Shaping a minibinder against glutathione S-transferase

The binder covers a largely helical surface of a glutathione S-transferase from the fabid plants, where aliphatic and aromatic side chains lie among charged ones. It is a 92-residue minibinder that meets this surface with its first and third helices.

Target sequence: MRNIVTAKDEEARKAMIDQVGEGLALLEGAFSKCSKGKGFFGGDQIGYLDIAFGSYLGWLRALEKMNGVKLMDETKTPGLLKWADSFSSHPAVKDVFPETDKLVEFAKVLAKFKATLPTYQKS

Starting binder: ETLEETKKALRIIAKLMLQLLEFFAEMFGDPETTPVEPEFEEDFKELLKEAEQADDLSDLQLAVARMVRIWGKFAFKLFRDLAKKKKKKKKK

The two are predicted to dock like this:
Amino acid sequence: MRNIVTAKDEEARKAMIDQVGEGLALLEGAFSKCSKGKGFFGGDQIGYLDIAFGSYLGWLRALEKMNGVKLMDETKTPGLLKWADSFSSHPAVKDVFPETDKLVEFAKVLAKFKATLPTYQKS
Amino acid sequence: ETLEETKKALRIIAKLMLQLLEFFAEMFGDPETTPVEPEFEEDFKELLKEAEQADDLSDLQLAVARMVRIWGKFAFKLFRDLAKKKKKKKKK
Repeated sequence: MRNIVTAKDEEARKAMIDQVGEGLALLEGAFSKCSKGKGFFGGDQIGYLDIAFGSYLGWLRALEKMNGVKLMDETKTPGLLKWADSFSSHPAVKDVFPETDKLVEFAKVLAKFKATLPTYQKS
Repeated sequence: ETLEETKKALRIIAKLMLQLLEFFAEMFGDPETTPVEPEFEEDFKELLKEAEQADDLSDLQLAVARMVRIWGKFAFKLFRDLAKKKKKKKKK
């Protein structure tokens, strides 16, 4: 009996995507409570929680694009979806917020370098 | 109460960060040799340890915000540098 390696890899990837989705659903509820109807976790202004989550928002968007999935959408996480637009376009953030396509390209370059650099395979 | 909700939200955000780091480690393979992963992994391990041992929210918020801000600046700088390198390499 032989294992199908691609099926195992796809199941692991799906499980990781599902875990992220579950975490985002929990965060949607926390956002509602922390924001108290305002635009940010900190209320009317960017606070520590906004910086914490916002610091990897671009990578989350890249993950969505690379895997062809929607982790934040209008049905399951409407608050986070609005928040993501407000945060990434905020004057203090927009000039340093990475574009999704550039992050996807960066991830592909890293994967290619890993595959072509045999020193990573040696002690 | 507000402390409880903030700590809960921060824990969710921190766990999501770790899941994202593990995804990139799986995608890029070797936890010892990826040029991006070792610094992030070490920072997040220390952050999780500090969060576990924190006695109040001020210590937790400051530590996490600092580490996340440094991580974000570093990741953004590295991303930008690699994008320029790829564009330059394509011209050669």

All structures and binding effects here are computed predictions, not laboratory measurements. Each step alters the parent, the best design so far, which changes only when a variant beats it. Replacements are always in the binder, and the residues they touch are the target's.

Leucine 10 to alanine, isoleucine 13 to tyrosine and leucine 20 to methionine alter side chains that together cover target Leu27, Leu49, Ala52, Phe53 and Tyr56. Tighter or looser binding?

Prediction: Far looser. No reliable pose emerges. Tyrosine may crowd this hydrophobic patch while alanine leaves a gap, but the effects cannot be separated.

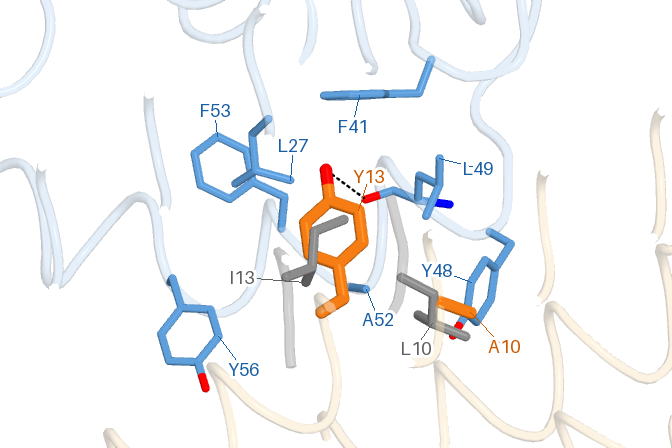
Isoleucine 13 to tyrosine and leucine 10 to alanine, with old side chains gray, new ones orange and target residues, including Leu49 and Phe53, blue. Here and below, any dashes link polar atoms that lie close in one sampled model; the text counts only contacts that most of the models share.

Binder Ile12 touches target Leu26 and Leu27, Ile13 the patch around Phe53, and Phe79 target Phe106. Would you expect isoleucine 12 to leucine, isoleucine 13 to valine and phenylalanine 79 to arginine to loosen the hold?

Prediction: Yes, greatly. The binder's placement becomes uncertain. Both failed steps replace Ile13, hinting that its shape matters.

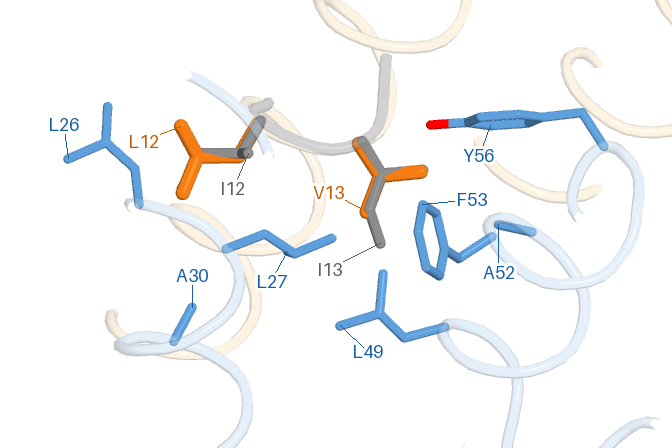
Isoleucine 13 to valine and isoleucine 12 to leucine, near target Leu27 and Phe53.

Judge threonine 2 to glutamate, glycine 29 to glutamine and phenylalanine 79 to alanine. The first two originals graze target Lys36 and Lys114, and the third meets Phe106. Does binding drop?

Prediction: Yes, it drops. Lost aromatic packing is one possible cause, though there is no dependable pose to check.

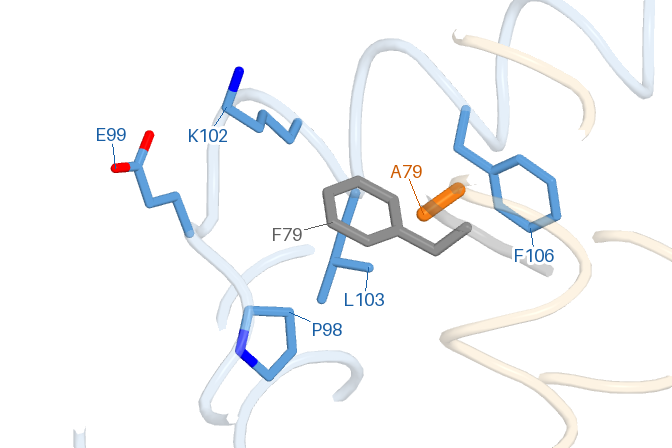
Phenylalanine 79 to alanine, overlaid on the parent's pose near target Leu103 and Phe106.

Binder Ile12, Met17 and Phe24 cover target Leu26, Leu27, Tyr56 and Trp59, while Pro35 has no steady partner. Do isoleucine 12 to valine, methionine 17 to phenylalanine, phenylalanine 24 to tyrosine and proline 35 to isoleucine tighten or loosen the complex?

Prediction: They loosen it. The pose is too uncertain for contacts to explain why.

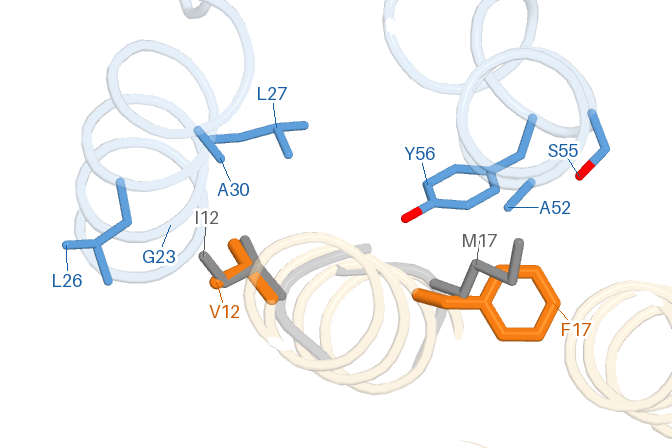
Isoleucine 12 to valine and methionine 17 to phenylalanine, near target Leu27 and Tyr56.

Binder Thr6 touches target Leu49, Gly29 grazes Lys114, and Trp71 lies against Tyr56 and Trp59. Do threonine 6 to valine, glycine 29 to tyrosine and tryptophan 71 to glutamine leave binding unchanged?

Prediction: No, binding goes down. Gln71 keeps target Tyr56 but loses Trp59, and binder Ile13 loses its backbone hydrogen bond to Tyr56. A small polar amide probably covers these rings less well than a broad indole.

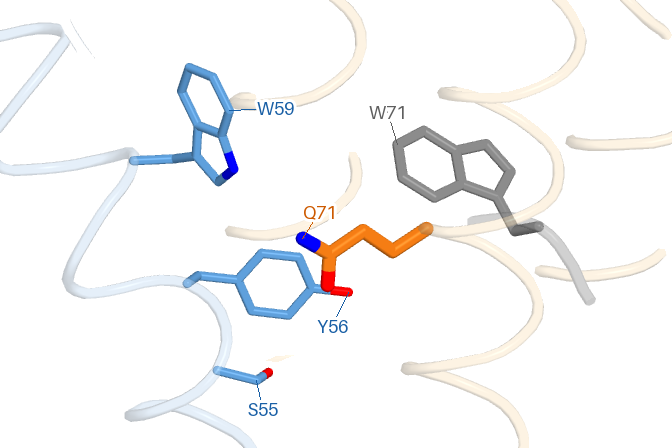
Tryptophan 71 to glutamine near target Tyr56 and Trp59, with the parent overlaid on the new pose.

Alanine 75 to methionine and lysine 86 to arginine change third-helix residues that lack steady contacts. Compared with the parent, has binding improved?

Prediction: Yes, greatly, and this becomes the parent. Met75 reaches target Trp59, Arg86 lies against Phe113, and binder Met27 gains Leu63. Flexible methionine and flat guanidinium both suit aromatic rings, so either replacement or both may contribute.

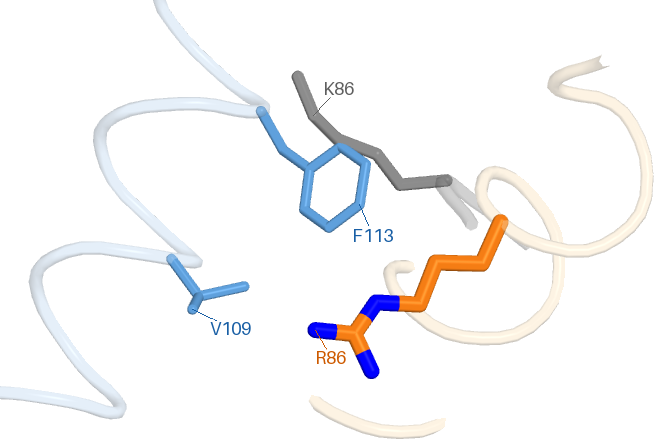
Lysine 86 to arginine near target Val109 and Phe113, with the earlier binder overlaid on the new pose.

Binder Phe28 touches target Met66, Ala107, Leu110 and Ala111, Asp30 has no steady partner, and Val64 meets Tyr48 and Ala52. Tighter or looser after phenylalanine 28 to leucine, aspartate 30 to glycine and valine 64 to leucine?

Prediction: Looser. Leu28 loses target Met66, Gly30 brushes Lys114 and Leu64 adds Ile51. These mixed changes identify no clear cause.

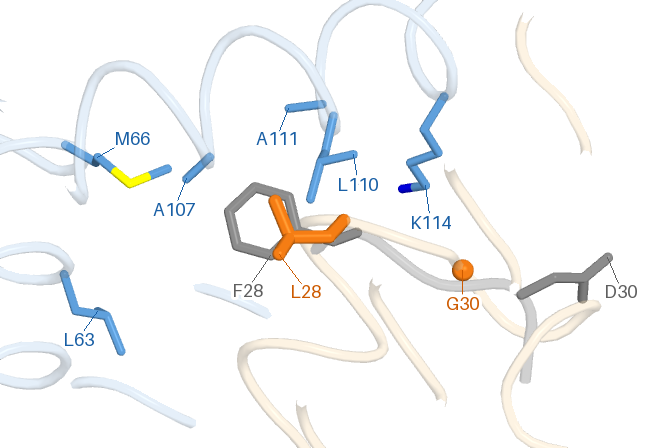
Phenylalanine 28 to leucine and aspartate 30 to glycine, near target Met66 and Lys114.

Binder Glu5 touches target Lys33 and Arg86 touches Phe113, while Lys88 has no steady partner. Would you expect glutamate 5 to valine, arginine 86 to leucine and lysine 88 to proline to loosen the hold?

Prediction: Yes, sharply. Both contacts survive and Val5 adds target Cys34, although binder Met27 loses Leu63. Removing a negative charge beside lysine may hurt, as may putting proline into a helix.

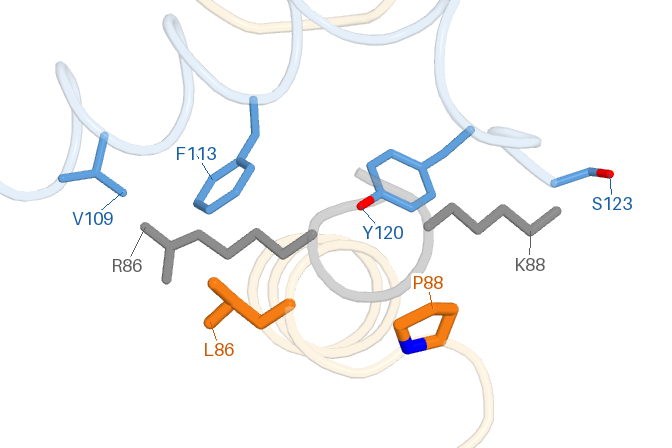
Arginine 86 to leucine and lysine 88 to proline, near target Phe113 and Tyr120.

Judge threonine 6 to methionine, methionine 17 to arginine and lysine 89 to glycine. The originals touch target Leu49, Tyr56 and, faintly, Phe113. Does binding drop?

Prediction: Yes, it drops. Arg17 hydrogen-bonds to target Ser55 and the Ala52 backbone, but binder Ile13 loses Tyr56. The new bonds may not repay the cost of taking a charge out of water.

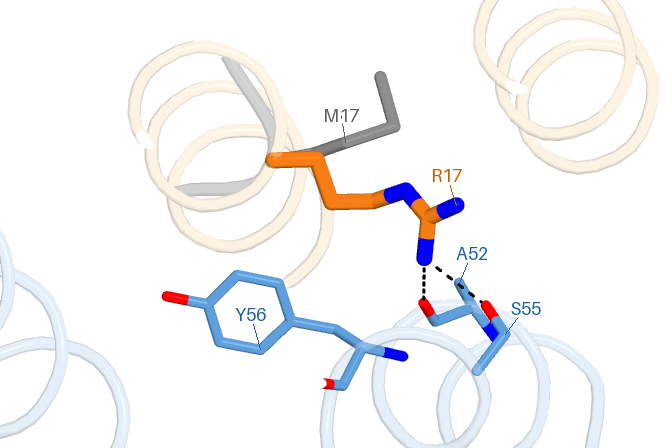
Methionine 17 to arginine, near target Ala52, Ser55 and Tyr56.

Binder Phe23 covers target Arg13, Met16, Ile17 and Leu63, and Met67 meets Ala52. Do phenylalanine 23 to isoleucine and methionine 67 to leucine tighten or loosen the modelled complex?

Prediction: They loosen it. Ile23 loses target Arg13, Leu67 only skims Ala52, and binder Ile13 sheds contacts while Leu20 gains some. The cost may lie in this rearrangement more than in either side chain.

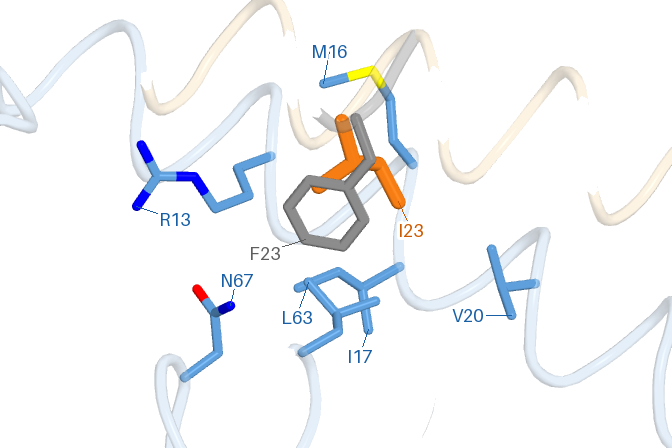
Phenylalanine 23 to isoleucine, near target Arg13, Met16 and Leu63.

Binder Leu16 nestles against target Val20, Leu24 and Phe53, Phe28 covers the patch around Leu110, and Lys85 lacks a steady partner. Do leucine 16 to isoleucine, phenylalanine 28 to glutamate and lysine 85 to asparagine leave binding unchanged?

Prediction: No, it falls steeply. Ile16 keeps target Leu24 but trades Val20 and Phe53 for Gly23, Leu27 and Tyr56. Glu28 moves to Lys114, and Asn85 meets Phe113. Altered branching at position 16 and a charge facing a hydrophobic patch are both plausible causes.

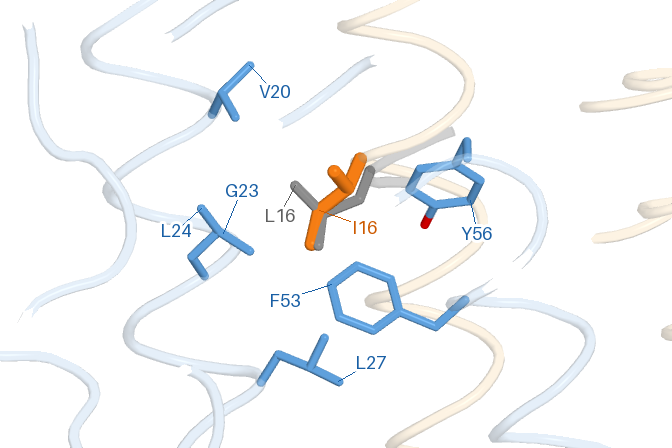
Leucine 16 to isoleucine, near target Val20, Leu24 and Phe53.

Alanine 9 to phenylalanine and leucine 16 to phenylalanine enlarge residues touching target Leu49 and the Leu24 pocket, respectively. Has binding improved over the parent?

Prediction: No, it has declined greatly. No trustworthy pose remains, perhaps because the rings hold the first helix away from the target.

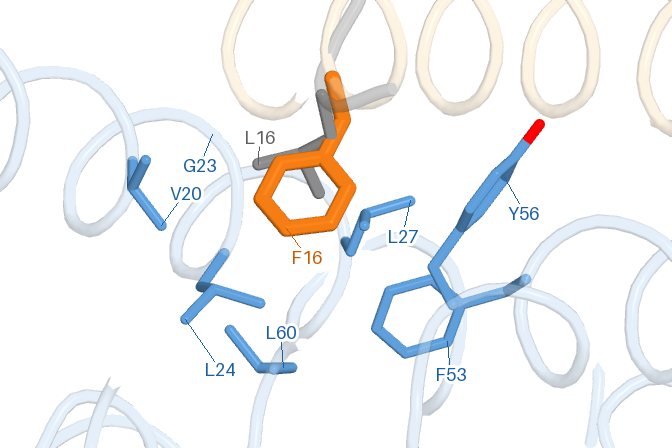
Leucine 16 to phenylalanine, near target Val20, Leu24 and Tyr56.

Binder Thr6 touches target Leu49, Phe23 covers the Met16 patch, and Asp43 has no steady contact. Tighter or looser after threonine 6 to histidine, phenylalanine 23 to isoleucine and aspartate 43 to lysine?

Prediction: Tighter, and all three are carried forward. In a shifted pose, His6 touches target Cys34, Tyr48 and Leu49 and hydrogen-bonds to Tyr48. Ile23 again loses Arg13, which binder Met27 picks up, and Lys43 stays unengaged. Histidine, offering both a ring and a polar bond, is the likeliest contributor, but is not tested alone.

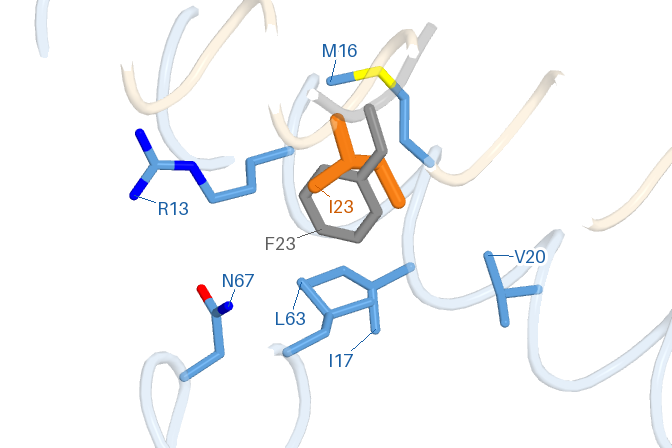
Phenylalanine 23 to isoleucine, near target Met16, Ile17 and Leu63.

Binder Leu20 meets target Tyr56, Trp59 and Leu63, Leu60 meets Tyr48, and Ala65 has no steady partner. Would you expect leucine 20 to isoleucine, leucine 60 to lysine and alanine 65 to leucine to loosen the hold?

Prediction: No, the hold is about the same. Ile20 trades target Trp59 and Leu63 for Val20, Lys60 keeps Tyr48, and Leu65 finds no partner. As the pose shifts, binder Ala9 and Ile13 gain Leu49, possibly offsetting the losses.

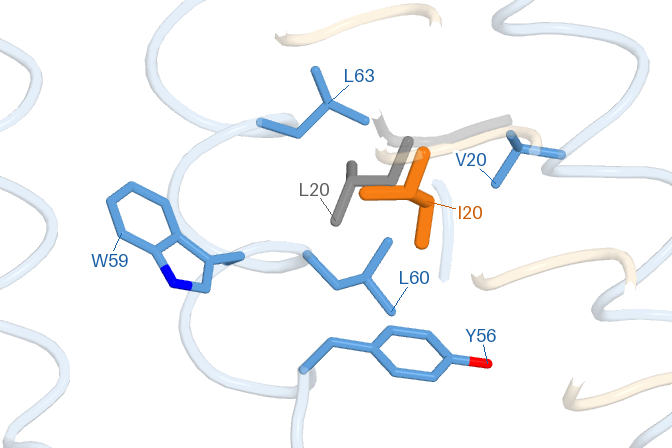
Leucine 20 to isoleucine, near target Val20, Tyr56 and Trp59.

Judge isoleucine 12 to glutamate, phenylalanine 79 to isoleucine, lysine 87 to tyrosine and lysine 91 to glutamine. Ile12 touches target Leu26 and Leu27, Phe79 touches Leu110, and neither lysine is engaged. Does binding drop?

Prediction: No, it holds roughly steady. Glu12 keeps both leucines, Ile79 meets target Phe106, and the other two stay unengaged. Position 12 is probably exposed enough for glutamate to pack its stem while keeping its charge in water.

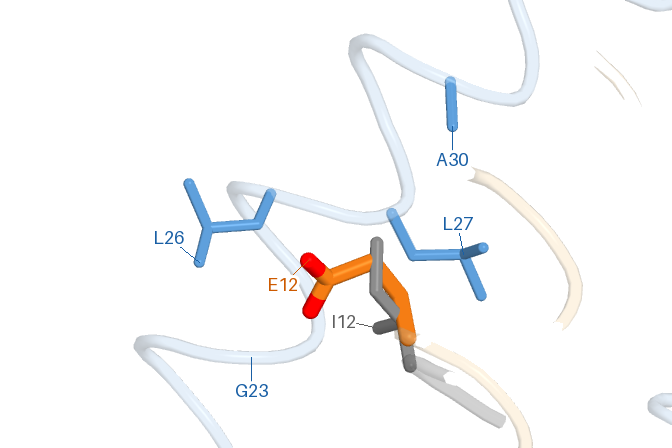
Isoleucine 12 to glutamate, near target Leu26 and Leu27.

Binder Glu1 has no steady contact, while Leu16 now touches target Val20, Gly23, Leu24 and Tyr56. Do glutamate 1 to tyrosine and leucine 16 to methionine tighten or loosen the complex?

Prediction: They loosen it. Met16 swaps target Val20 for Phe53. Since Tyr1 finds no partner, a poorer fit of unbranched methionine seems the likelier cause.

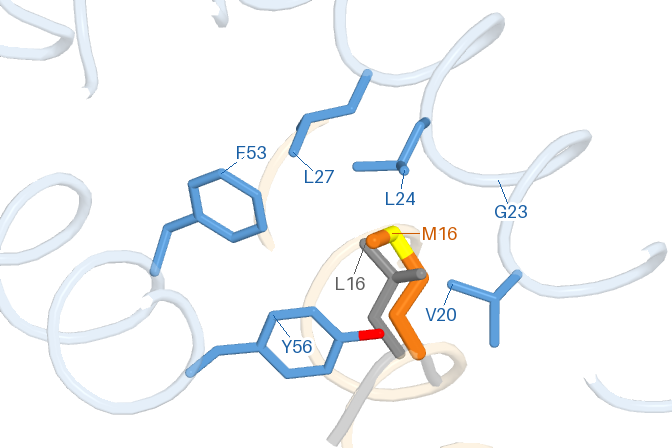
Leucine 16 to methionine, near target Val20 and Phe53.

Binder Leu16 occupies that same pocket, Glu26 touches target Met16 and forms a salt bridge with Arg13, and Lys87 is unengaged. Do leucine 16 to tryptophan, glutamate 26 to aspartate and lysine 87 to glutamine leave binding unchanged?

Prediction: No, it plunges. The binder cannot be placed reliably. Tryptophan probably overfills the pocket, and the shorter aspartate may struggle to reach target Arg13.

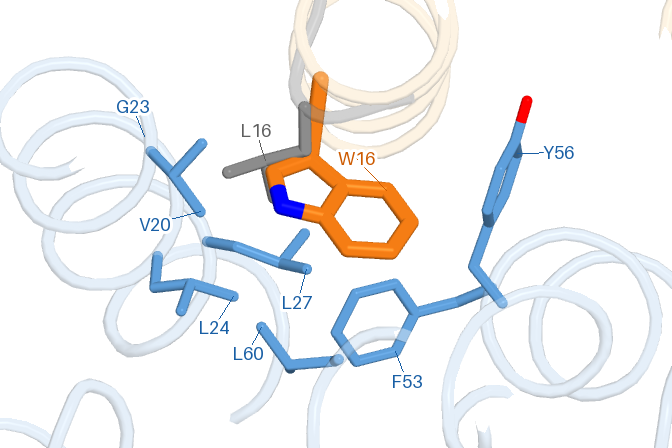
Leucine 16 to tryptophan, near target Leu24, Phe53 and Tyr56.

Lysine 85 to aspartate, lysine 87 to threonine and lysine 88 to tryptophan alter the third helix's end. Of these, only Lys85 brushes the target, at Phe113. Has binding improved?

Prediction: No, it is on a par with the parent. Their contacts are unchanged, suggesting these side chains matter little.

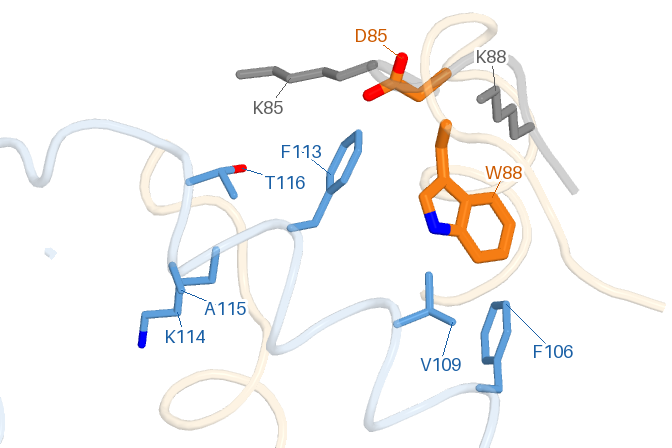
Lysine 85 to aspartate and lysine 88 to tryptophan, near target Val109 and Phe113.

Binder Phe28 touches target Met66 and Ala107, while binder Leu48, Ala65 and Met67 lack steady contacts. Tighter or looser after phenylalanine 28 to leucine, leucine 48 to valine, alanine 65 to leucine and methionine 67 to leucine?

Prediction: Tighter, and all four are kept. The pose shifts, and among them only Leu65 engages the target, at Tyr48, Ile51 and Lys114. Binder Leu16 gains Leu27, and Phe24 gains Ala62. Each new leucine appears earlier in a step without gain, so the benefit probably depends on the combination and pose.

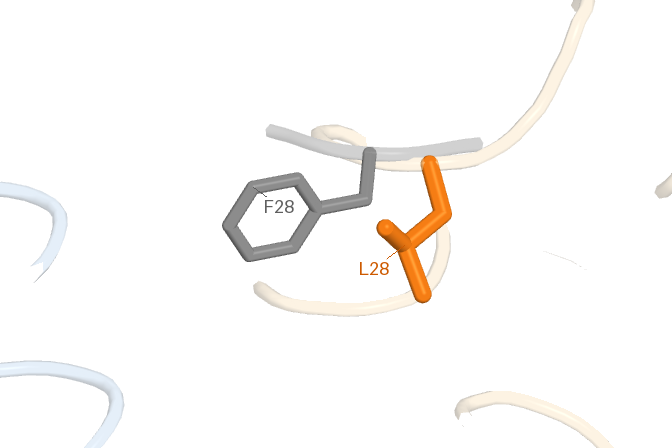
Phenylalanine 28 to leucine, with the earlier binder overlaid on the new pose and no target residue near enough to draw.

This last variant is the best overall, predicted to bind far better than the start, with a confidently modelled interface.

Final binder: ETLEEHKKALRIIAKLMLQLLEIFAEMLGDPETTPVEPEFEEKFKELVKEAEQADDLSDLQLAVLRLVRIWGKFMFKLFRDLAKKRKKKKKK

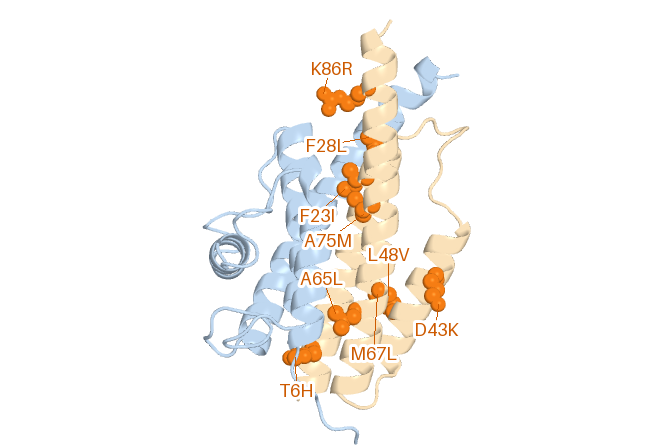
The final complex, with the target pale blue, the binder pale orange and side chains differing from the start as orange spheres.

The predictions favor closely fitted aliphatic residues along the first helix: Ile13 against target Leu27, Ala52 and Phe53, and Leu16 between Val20, Leu24 and Tyr56. Every variant replacing either fares worse, though always alongside other replacements. Polar contacts flank this core, with binder His6 hydrogen-bonded to target Tyr48, Glu5 paired with Lys36 and Glu26 with Arg13.

They also favor covering target Trp59 with large hydrophobic side chains, here binder Phe24, Trp71 and Met75, and, in the final pose, placing Leu65 against target Tyr48 and Ile51. Binder positions 12, 60, 79, 85 and 87 appear more forgiving. The models argue against aromatic bulk at positions 13 and 16, arginine at 17, a small polar residue at 71 and proline within the third helix.